A phenylalanine near the N-terminus of the target, a VRR-NUC domain-containing protein from Bacteroidales, presented its ring to the first helix of a 66-residue minibinder. The binder's other two helices met a mixture of hydrophobic and charged side chains. Every structure and outcome described here was predicted by computation, and none was measured.

Target sequence: MKKPRLTFDELVERANATKEKAKPRHIESHIQRNCFYWFGLQYPHLRPLFFAVPNGGGRNKREAGILKAEGVTAGVADAILLKPSGGYASLCVEFKTKKGSQRQTQKEWQKAAEANGNKYVIVRSFDDFKREITEYLGAV

Starting binder: DKKIKLSDSKLLKELKKAIEEADGDNAKAFFEIDKVAKKAGNLSDEEEEFVYNLMDVVYEEYEKEQ

This is the structural model for those sequences.
């Protein structure tokens, strides 16, 4: 027996319940999650090739050294679409708030990625993301 | 006292219309919620968070259908 579809009021109730659980707000996290949702809905066959690159946080020096030796690289874009298009090998996506800026390691990584045939974009909104993906995949 | 959020009333009305027009298609509903938020512009932090939460919920329902 299948459950009935949720009504608007039930959807709103669930959305408000999530807010009541007092999650910290991270606008970049909200943007990134919805970008991945949108991408999976719009391009389901490419979804496995669009993936986040987790960055490390708060580590002691030994752990940081081991991860570096294992290949963790400072400044890597937040997400990569591993699908060639428009003469580029891949699309690298960095998520930023409207006023966020790149760290020096991110600028250095961007330069290296672009010099080696990849496209690099900074996304500051869900609309930026949709535009960048659509343009990238529609490029000749 | 005037504690009624004008944007709550207007935003919720437009979101309800968009979701009802999607007619149970949760993928379509996801896209339509985004369109409503974009057209409204200048959302407060609270309104923006609600919109993202609503999109999360709708996507969760879409995933259950897969």
């Amino acid at each position: 027996m299948k459950k009935p579809r949720l009504t608007f009021d039930e959807l709103v109730e669930r959305a408000n319940a999530t807010k009541e659980k007092a999650k910290p707000r991270h606008i970049e996290s909200h943007i990134q999650r919805n970008c991945f949702y949108w991408f999976g809905l719009q391009y389901p066959h490419l979804r496995p090739l669009f993936f986040a690159v987790p960055n490390g946080g708060g580590r002691n020096k030994r752990e940081a050294g081991i991860l570096k030796a294992e290949g963790v690289t400072a400044g890597v874009a937040d997400a990569i679409l591993l699908k060639p298009s428009g003469g580029y090998a891949s699309l690298c996506v960095e998520f930023k708030t409207k006023k966020g800026s790149q760290r020096q390691t991110q600028k250095e990584w961007q330069k290296a990625a672009e010099a080696n045939g990849n496209k690099y974009v900074i996304v500051r909104s869900f609309d930026d993301f949709k535009r960048e993906i659509t343009e990238y995949l529609g490029a000749v | 006292d005037k504690k009624i959020k004008l944007s709550d009333s207007k935003l919720l009305k437009e979101l309800k219309k968009a979701i009802e027009e999607a007619d149970g298609d949760n993928a379509k509903a996801f896209f339509e919620i985004d369109k409503v938020a974009k057209k409204a512009g200048n959302l407060s932090d609270e309104e923006e968070e609600f919109v993202y939460n609503l999109m999360d919920v709708v996507y969760e329902e879409y995933e259950k259908e897969q």

## Round 1: Lys16 and Glu49

The binder received arginine in place of Lys16, which lay against target Phe8, and leucine in place of Glu49, which grazed target Lys19. The pair ranked higher and became the running best. Arg16 kept the Phe8 contact and added a salt bridge to target Asp9, while Leu49 settled against target Lys21, Ala22 and His30. Either edit could have supplied the gain.

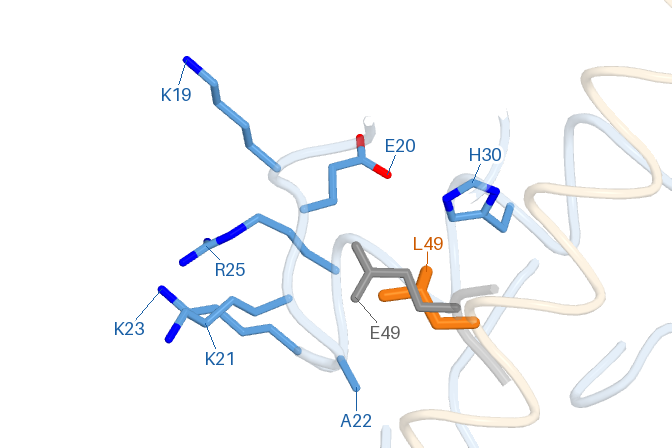
Leucine (orange) in place of Glu49 (gray), with target residues including Lys19, Lys21, Ala22 and His30 in blue. In every panel, a dashed line is a polar contact in that particular model; the text follows the consensus of the predictions, so the two can differ.

## Round 2: Lys3

Asparagine went in place of Lys3, a loop residue touching target Asn16. The edit was predicted to be neutral and was not kept. Asn3 found no lasting partner, suggesting that the contact was dispensable.

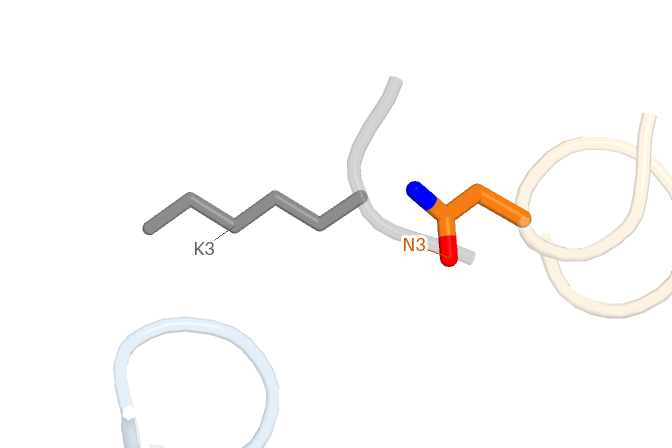
Asparagine in place of Lys3, with the old binder overlaid on the new pose and no target residue nearby.

## Round 3: Asp45

Valine was tried in place of Asp45, which only brushed target Ala22. The ranking held level and the running best stood. Valine made the same marginal contact, probably too peripheral to matter.

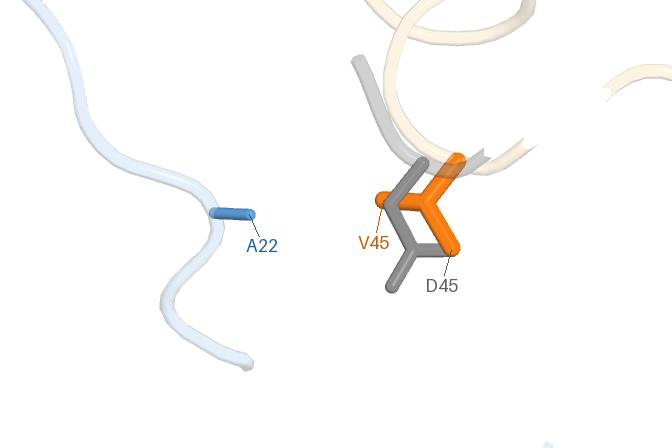
Valine in place of Asp45, beside target Ala22.

## Round 4: Glu61

Aspartate in place of Glu61 shortened a side chain that touched target Leu6 and formed a salt bridge with target Arg14. The design ranked lower. Asp61 retained Leu6 but lost the bridge, so glutamate's extra methylene was probably needed to reach the arginine.

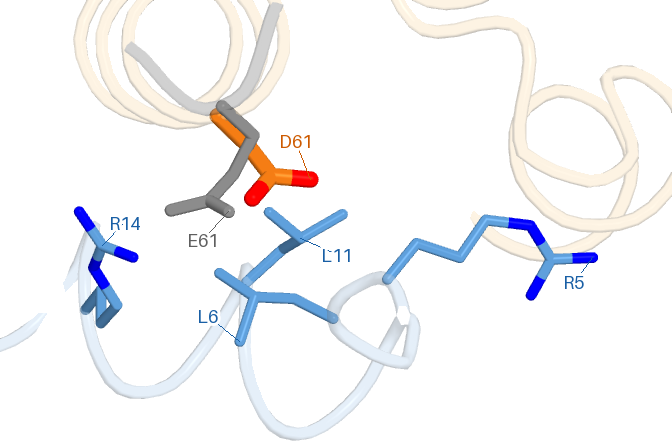
Aspartate in place of Glu61, with target Arg5, Leu6, Leu11 and Arg14.

## Round 5: Ile4

Leucine went in place of Ile4, a loop residue skimming target Asn16. The design ranked about the same and was set aside. Leu4 made no consistent contact, as might be expected at the fringe of the site.

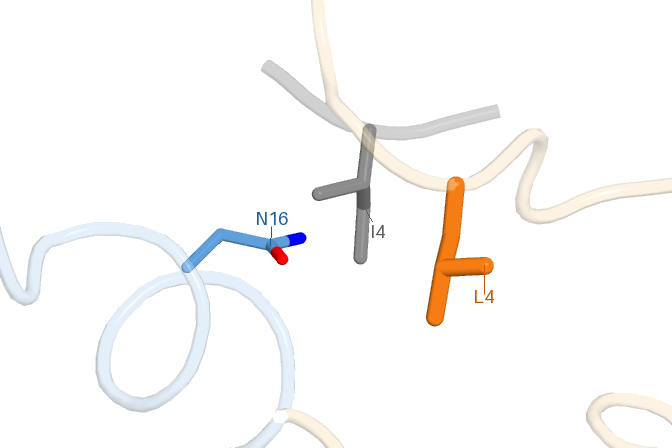
Leucine in place of Ile4, near target Asn16.

## Round 6: Gly24 and Phe50

This round combined leucine in place of Gly24, in a loop grazing target Arg5, with histidine in place of Phe50, which covered target Val12, Ala15 and Asn16 from helix 3. The calculation disfavored the pair. Leu24 leaned on Arg5, but His50 had no stable partner, and binder Leu54 lost target Ala15. Losing the hydrophobic ring was a plausible cause, although replacing a flexible glycine may also have contributed.

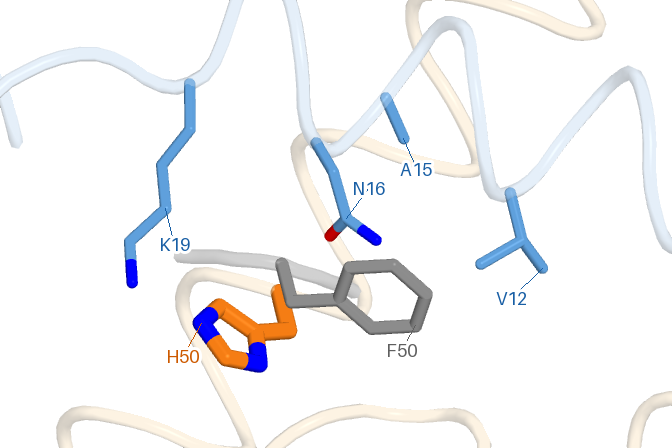
Histidine in place of Phe50, with target Val12, Ala15, Asn16 and Lys19.

## Round 7: Arg16

Leucine was put in place of Arg16, the partner of target Phe8 and Asp9. This ranked worse. Leu16 still met Phe8 but could not pair with Asp9, suggesting that a purely hydrophobic side chain was a poor neighbor for that acid.

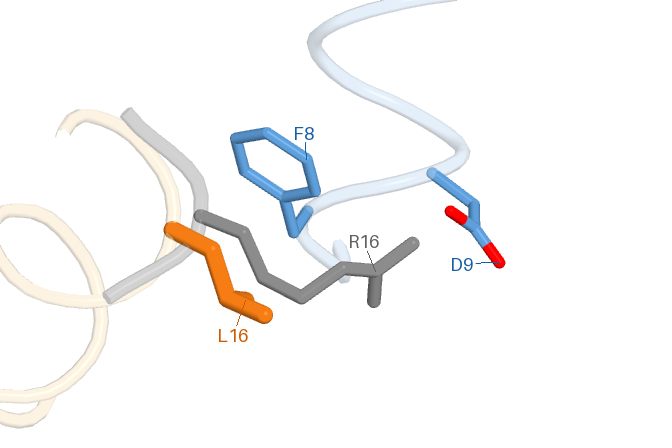
Leucine in place of Arg16, with target Phe8 and Asp9.

## Round 8: Asp56

Helix 3 received glutamate in place of Asp56, which hydrogen-bonded to target His30 and Asn34 and formed a salt bridge with target Arg33. Predicted to be beneficial, the edit joined the running best. Glu56 kept the bridge and exchanged the earlier hydrogen bonds for one to target Tyr37, also resting against that residue. The longer reach probably suited this polar patch.

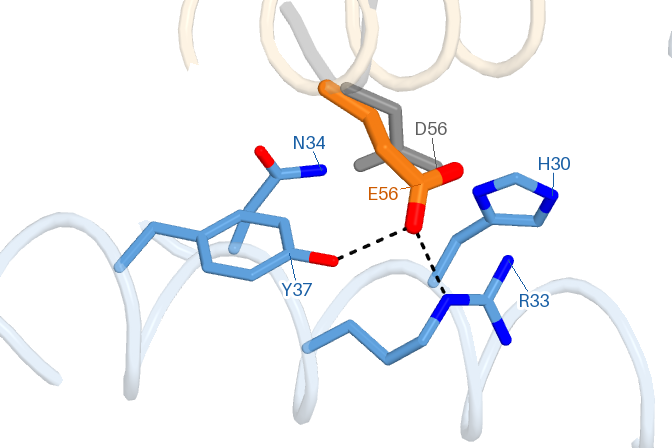
Glutamate in place of Asp56, among target His30, Arg33, Asn34 and Tyr37.

## Round 9: Phe30

Isoleucine went in place of Phe30, whose ring extended from helix 2 to target Tyr37, Trp38 and Leu41. The design ranked far lower. The binder shifted, leaving Ile30 against target Arg33 and separating binder Phe31 from target Leu41. A smaller, branched side chain apparently could not hold the aromatic cluster together.

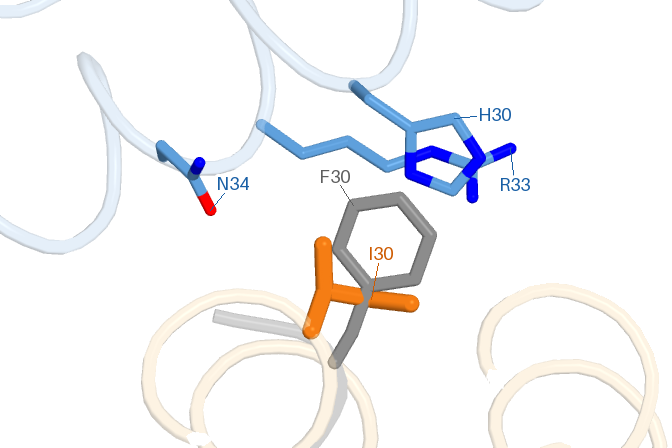
Isoleucine in place of Phe30, with the old binder overlaid on the new pose near target His30, Arg33 and Asn34.

## Round 10: Leu54

Tryptophan was tried in place of Leu54, which nestled against target Leu11, Val12 and Ala15. It was predicted to be deleterious. Trp54 additionally reached target Phe8, but binder Leu15 and Ile19 lost that ring and binder Arg16 lost its salt bridge. The bulky indole probably crowded helix 1 away.

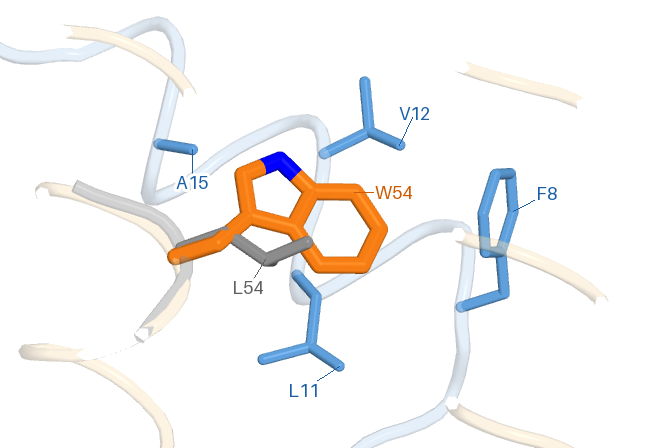
Tryptophan in place of Leu54, with target Phe8, Leu11, Val12 and Ala15.

## Round 11: Arg16

Lysine in place of Arg16 restored the starting residue where arginine had engaged target Phe8 and Asp9. The ranking was essentially unchanged, and arginine stayed. Lys16 touched Phe8 without the salt bridge. Since leucine had fared worse, positive charge or polarity seemed to matter more than the bridge itself. This also pointed to Leu49 as the likelier source of the first round's gain.

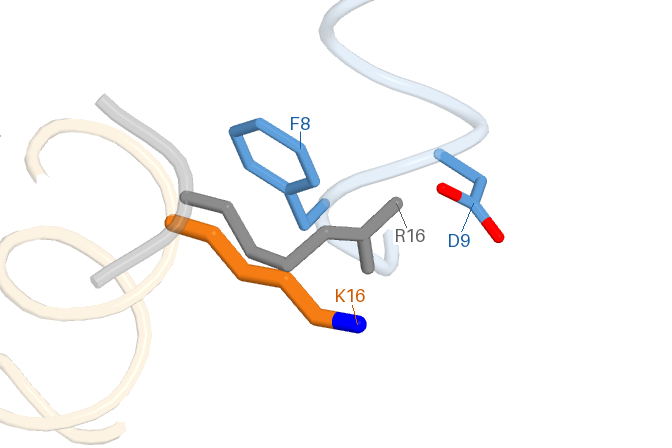
Lysine in place of Arg16, with target Phe8 and Asp9.

## Round 12: Phe30

Tryptophan in place of Phe30 enlarged the ring facing target Tyr37, Trp38 and Leu41. The calculation disfavored it. Trp30 kept those partners and added target Asn34 and Phe126, so the contacts alone did not explain the result. Taken with isoleucine, it suggested a site fitted to phenylalanine's size and shape.

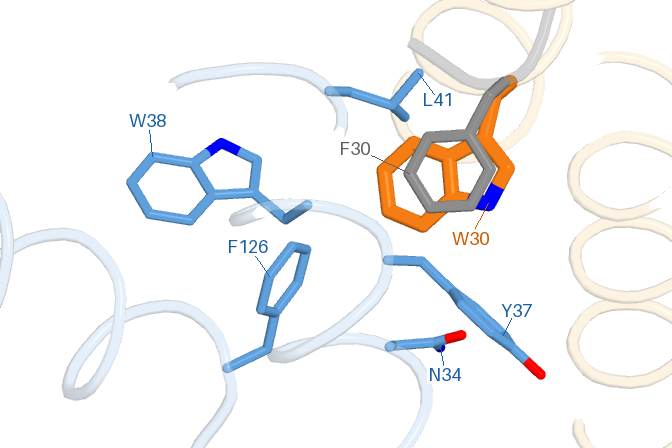
Tryptophan in place of Phe30, with target Asn34, Tyr37, Trp38, Leu41 and Phe126.

## Round 13: Tyr52

Phenylalanine went in place of Tyr52, which contacted target His30, Ile31 and Phe126 and made a backbone hydrogen bond with target Asn34. The design ranked far higher and became the running best. Phe52 preserved these interactions, and both it and binder Met55 now rested against Asn34. Binder Glu56 gained a hydrogen bond to target His30 and lost the one to Tyr37. Burying a hydroxyl without a partner is costly, so its removal may have allowed a snugger fit.

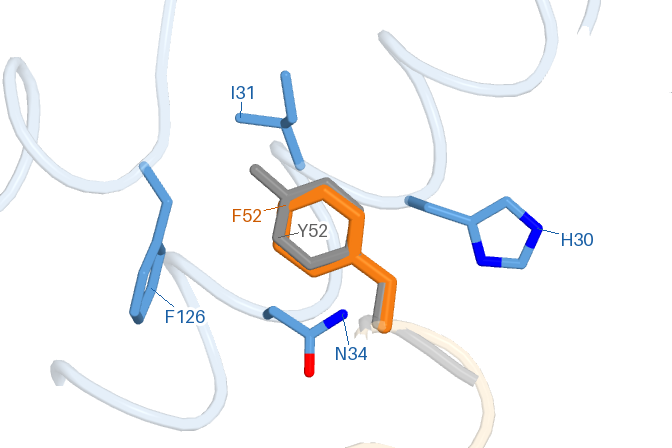
Phenylalanine in place of Tyr52, with target His30, Ile31, Asn34 and Phe126.

## Round 14: Lys38

Aspartate in place of Lys38 reversed the charge of a helix 2 residue lying against target Asp127. The result ranked far worse. Asp38 formed a salt bridge with target Lys130 but sat close to Asp127, as binder Asp34 already did. Repulsion probably outweighed the new bridge, and binder Met55 and Glu56 also lost their recently gained contacts.

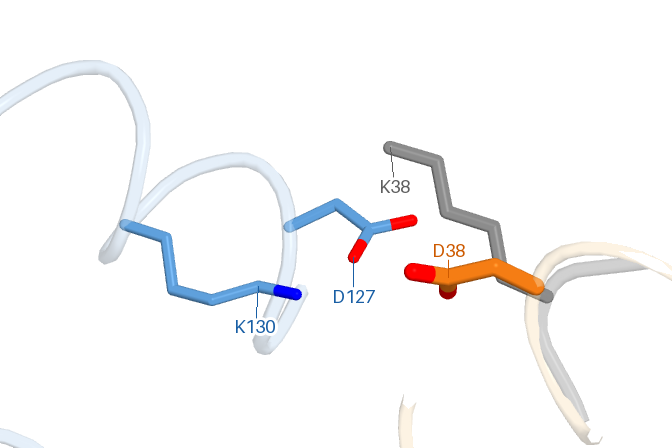
Aspartate in place of Lys38, with target Asp127 and Lys130.

## Round 15: Ile4 and Ile19

Phenylalanine in place of Ile4, which had no regular target partner, accompanied valine in place of Ile19, which touched target Phe8 and Leu11. Together they were predicted to be neutral, and neither was kept. Phe4 stayed unengaged and Val19 reached only Phe8, while binder Asp23 lost its bonds to target Arg5. The lost interactions apparently counted for little here.

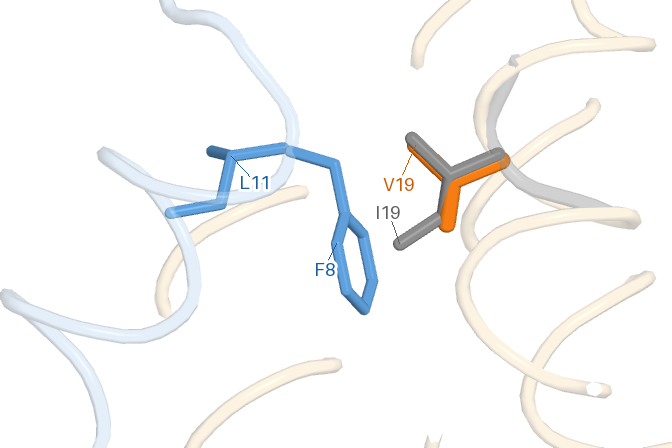
Valine in place of Ile19, with target Phe8 and Leu11.

## Round 16: Ile4 and Glu14

Phenylalanine in place of Ile4 returned with aspartate in place of Glu14; neither original residue consistently met the target. The design ranked alongside the running best, which was retained. Phe4 just brushed target Asn16 and Asp14 remained free, so both probably lay outside the working interface.

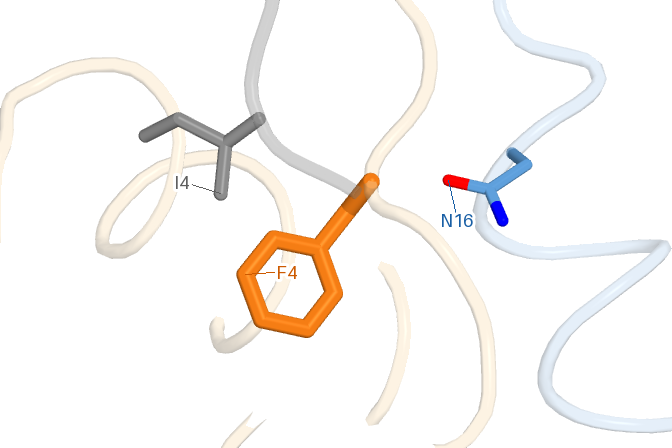
Phenylalanine in place of Ile4, with the old binder overlaid on the new pose near target Asn16.

## Round 17: Leu12 and Lys38

Methionine went in place of Leu12, a neighbor of target Phe8, and aspartate in place of Lys38, next to target Asp127. The combination ranked lower. Met12 reached both Phe8 and target Val12, while Asp38 again paired with target Lys130 near the like-charged Asp127. The drop was smaller than with Asp38 alone, hinting that methionine compensated in part, but it was never tried separately.

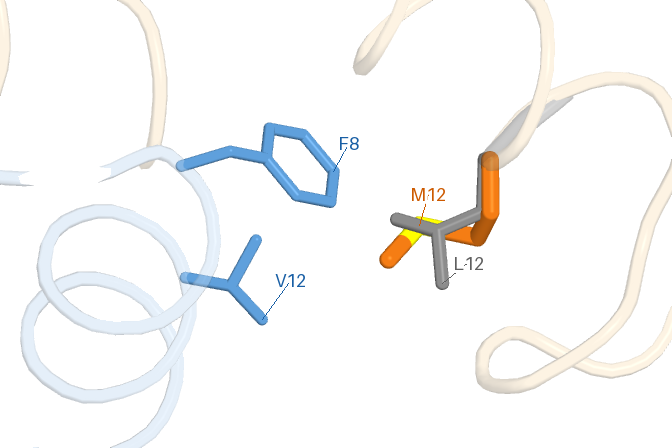
Methionine in place of Leu12, with target Phe8 and Val12.

## Round 18: Leu49

Valine was put in place of Leu49, which by then lay against target Ala22, Ile27 and His30. The calculation strongly disfavored it. Val49 no longer reached His30, and binder Glu56 lost its hydrogen bond to that residue. Leucine's length probably mattered, and valine's lower helix propensity may have added to the cost.

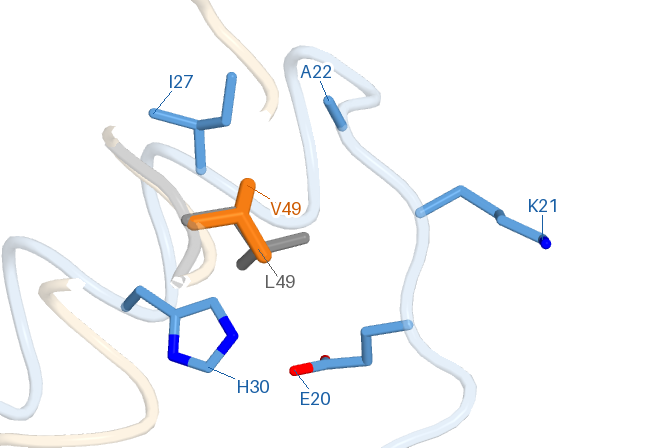
Valine in place of Leu49, with target residues including Ala22, Ile27 and His30.

## What the target wanted

The best design overall came from round 13. It carried Arg16, Leu49, Phe52 and Glu56, ranked far higher than the start, and had a confidently predicted interface.

Final binder: DKKIKLSDSKLLKELRKAIEEADGDNAKAFFEIDKVAKKAGNLSDEEELFVFNLMEVVYEEYEKEQ

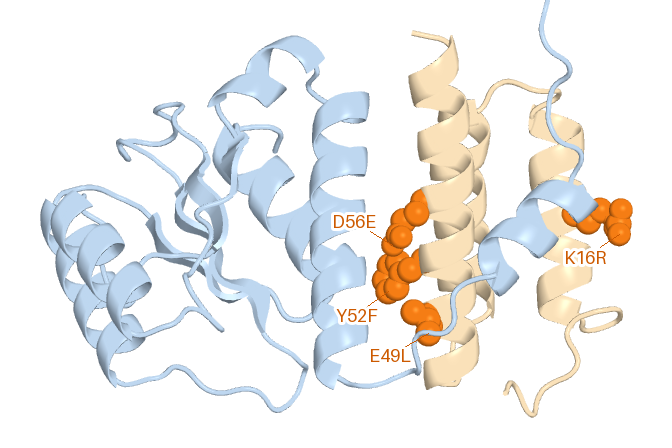
The final complex, with the target pale blue, the binder pale orange and side chains differing from the start as orange spheres.

The predictions favored hydrophobic side chains of closely matched size. On the binder, these were Phe52 against target His30, Ile31 and Phe126; Leu49 reaching target His30; Phe30 among target Tyr37, Trp38 and Leu41; and Leu54, probably with Phe50, over target Val12 and Ala15. Around them, the calculation preferred long acids at binder positions 56 and 61, facing target Arg33 and Arg14, arginine or lysine at 16 near target Phe8 and Asp9, and lysine at 38 beside target Asp127.

The predictions argued against a ring hydroxyl at binder position 52, shorter side chains at 49, 56 or 61, tryptophan at 30 or 54, isoleucine at 30, leucine at 16 and aspartate at 38.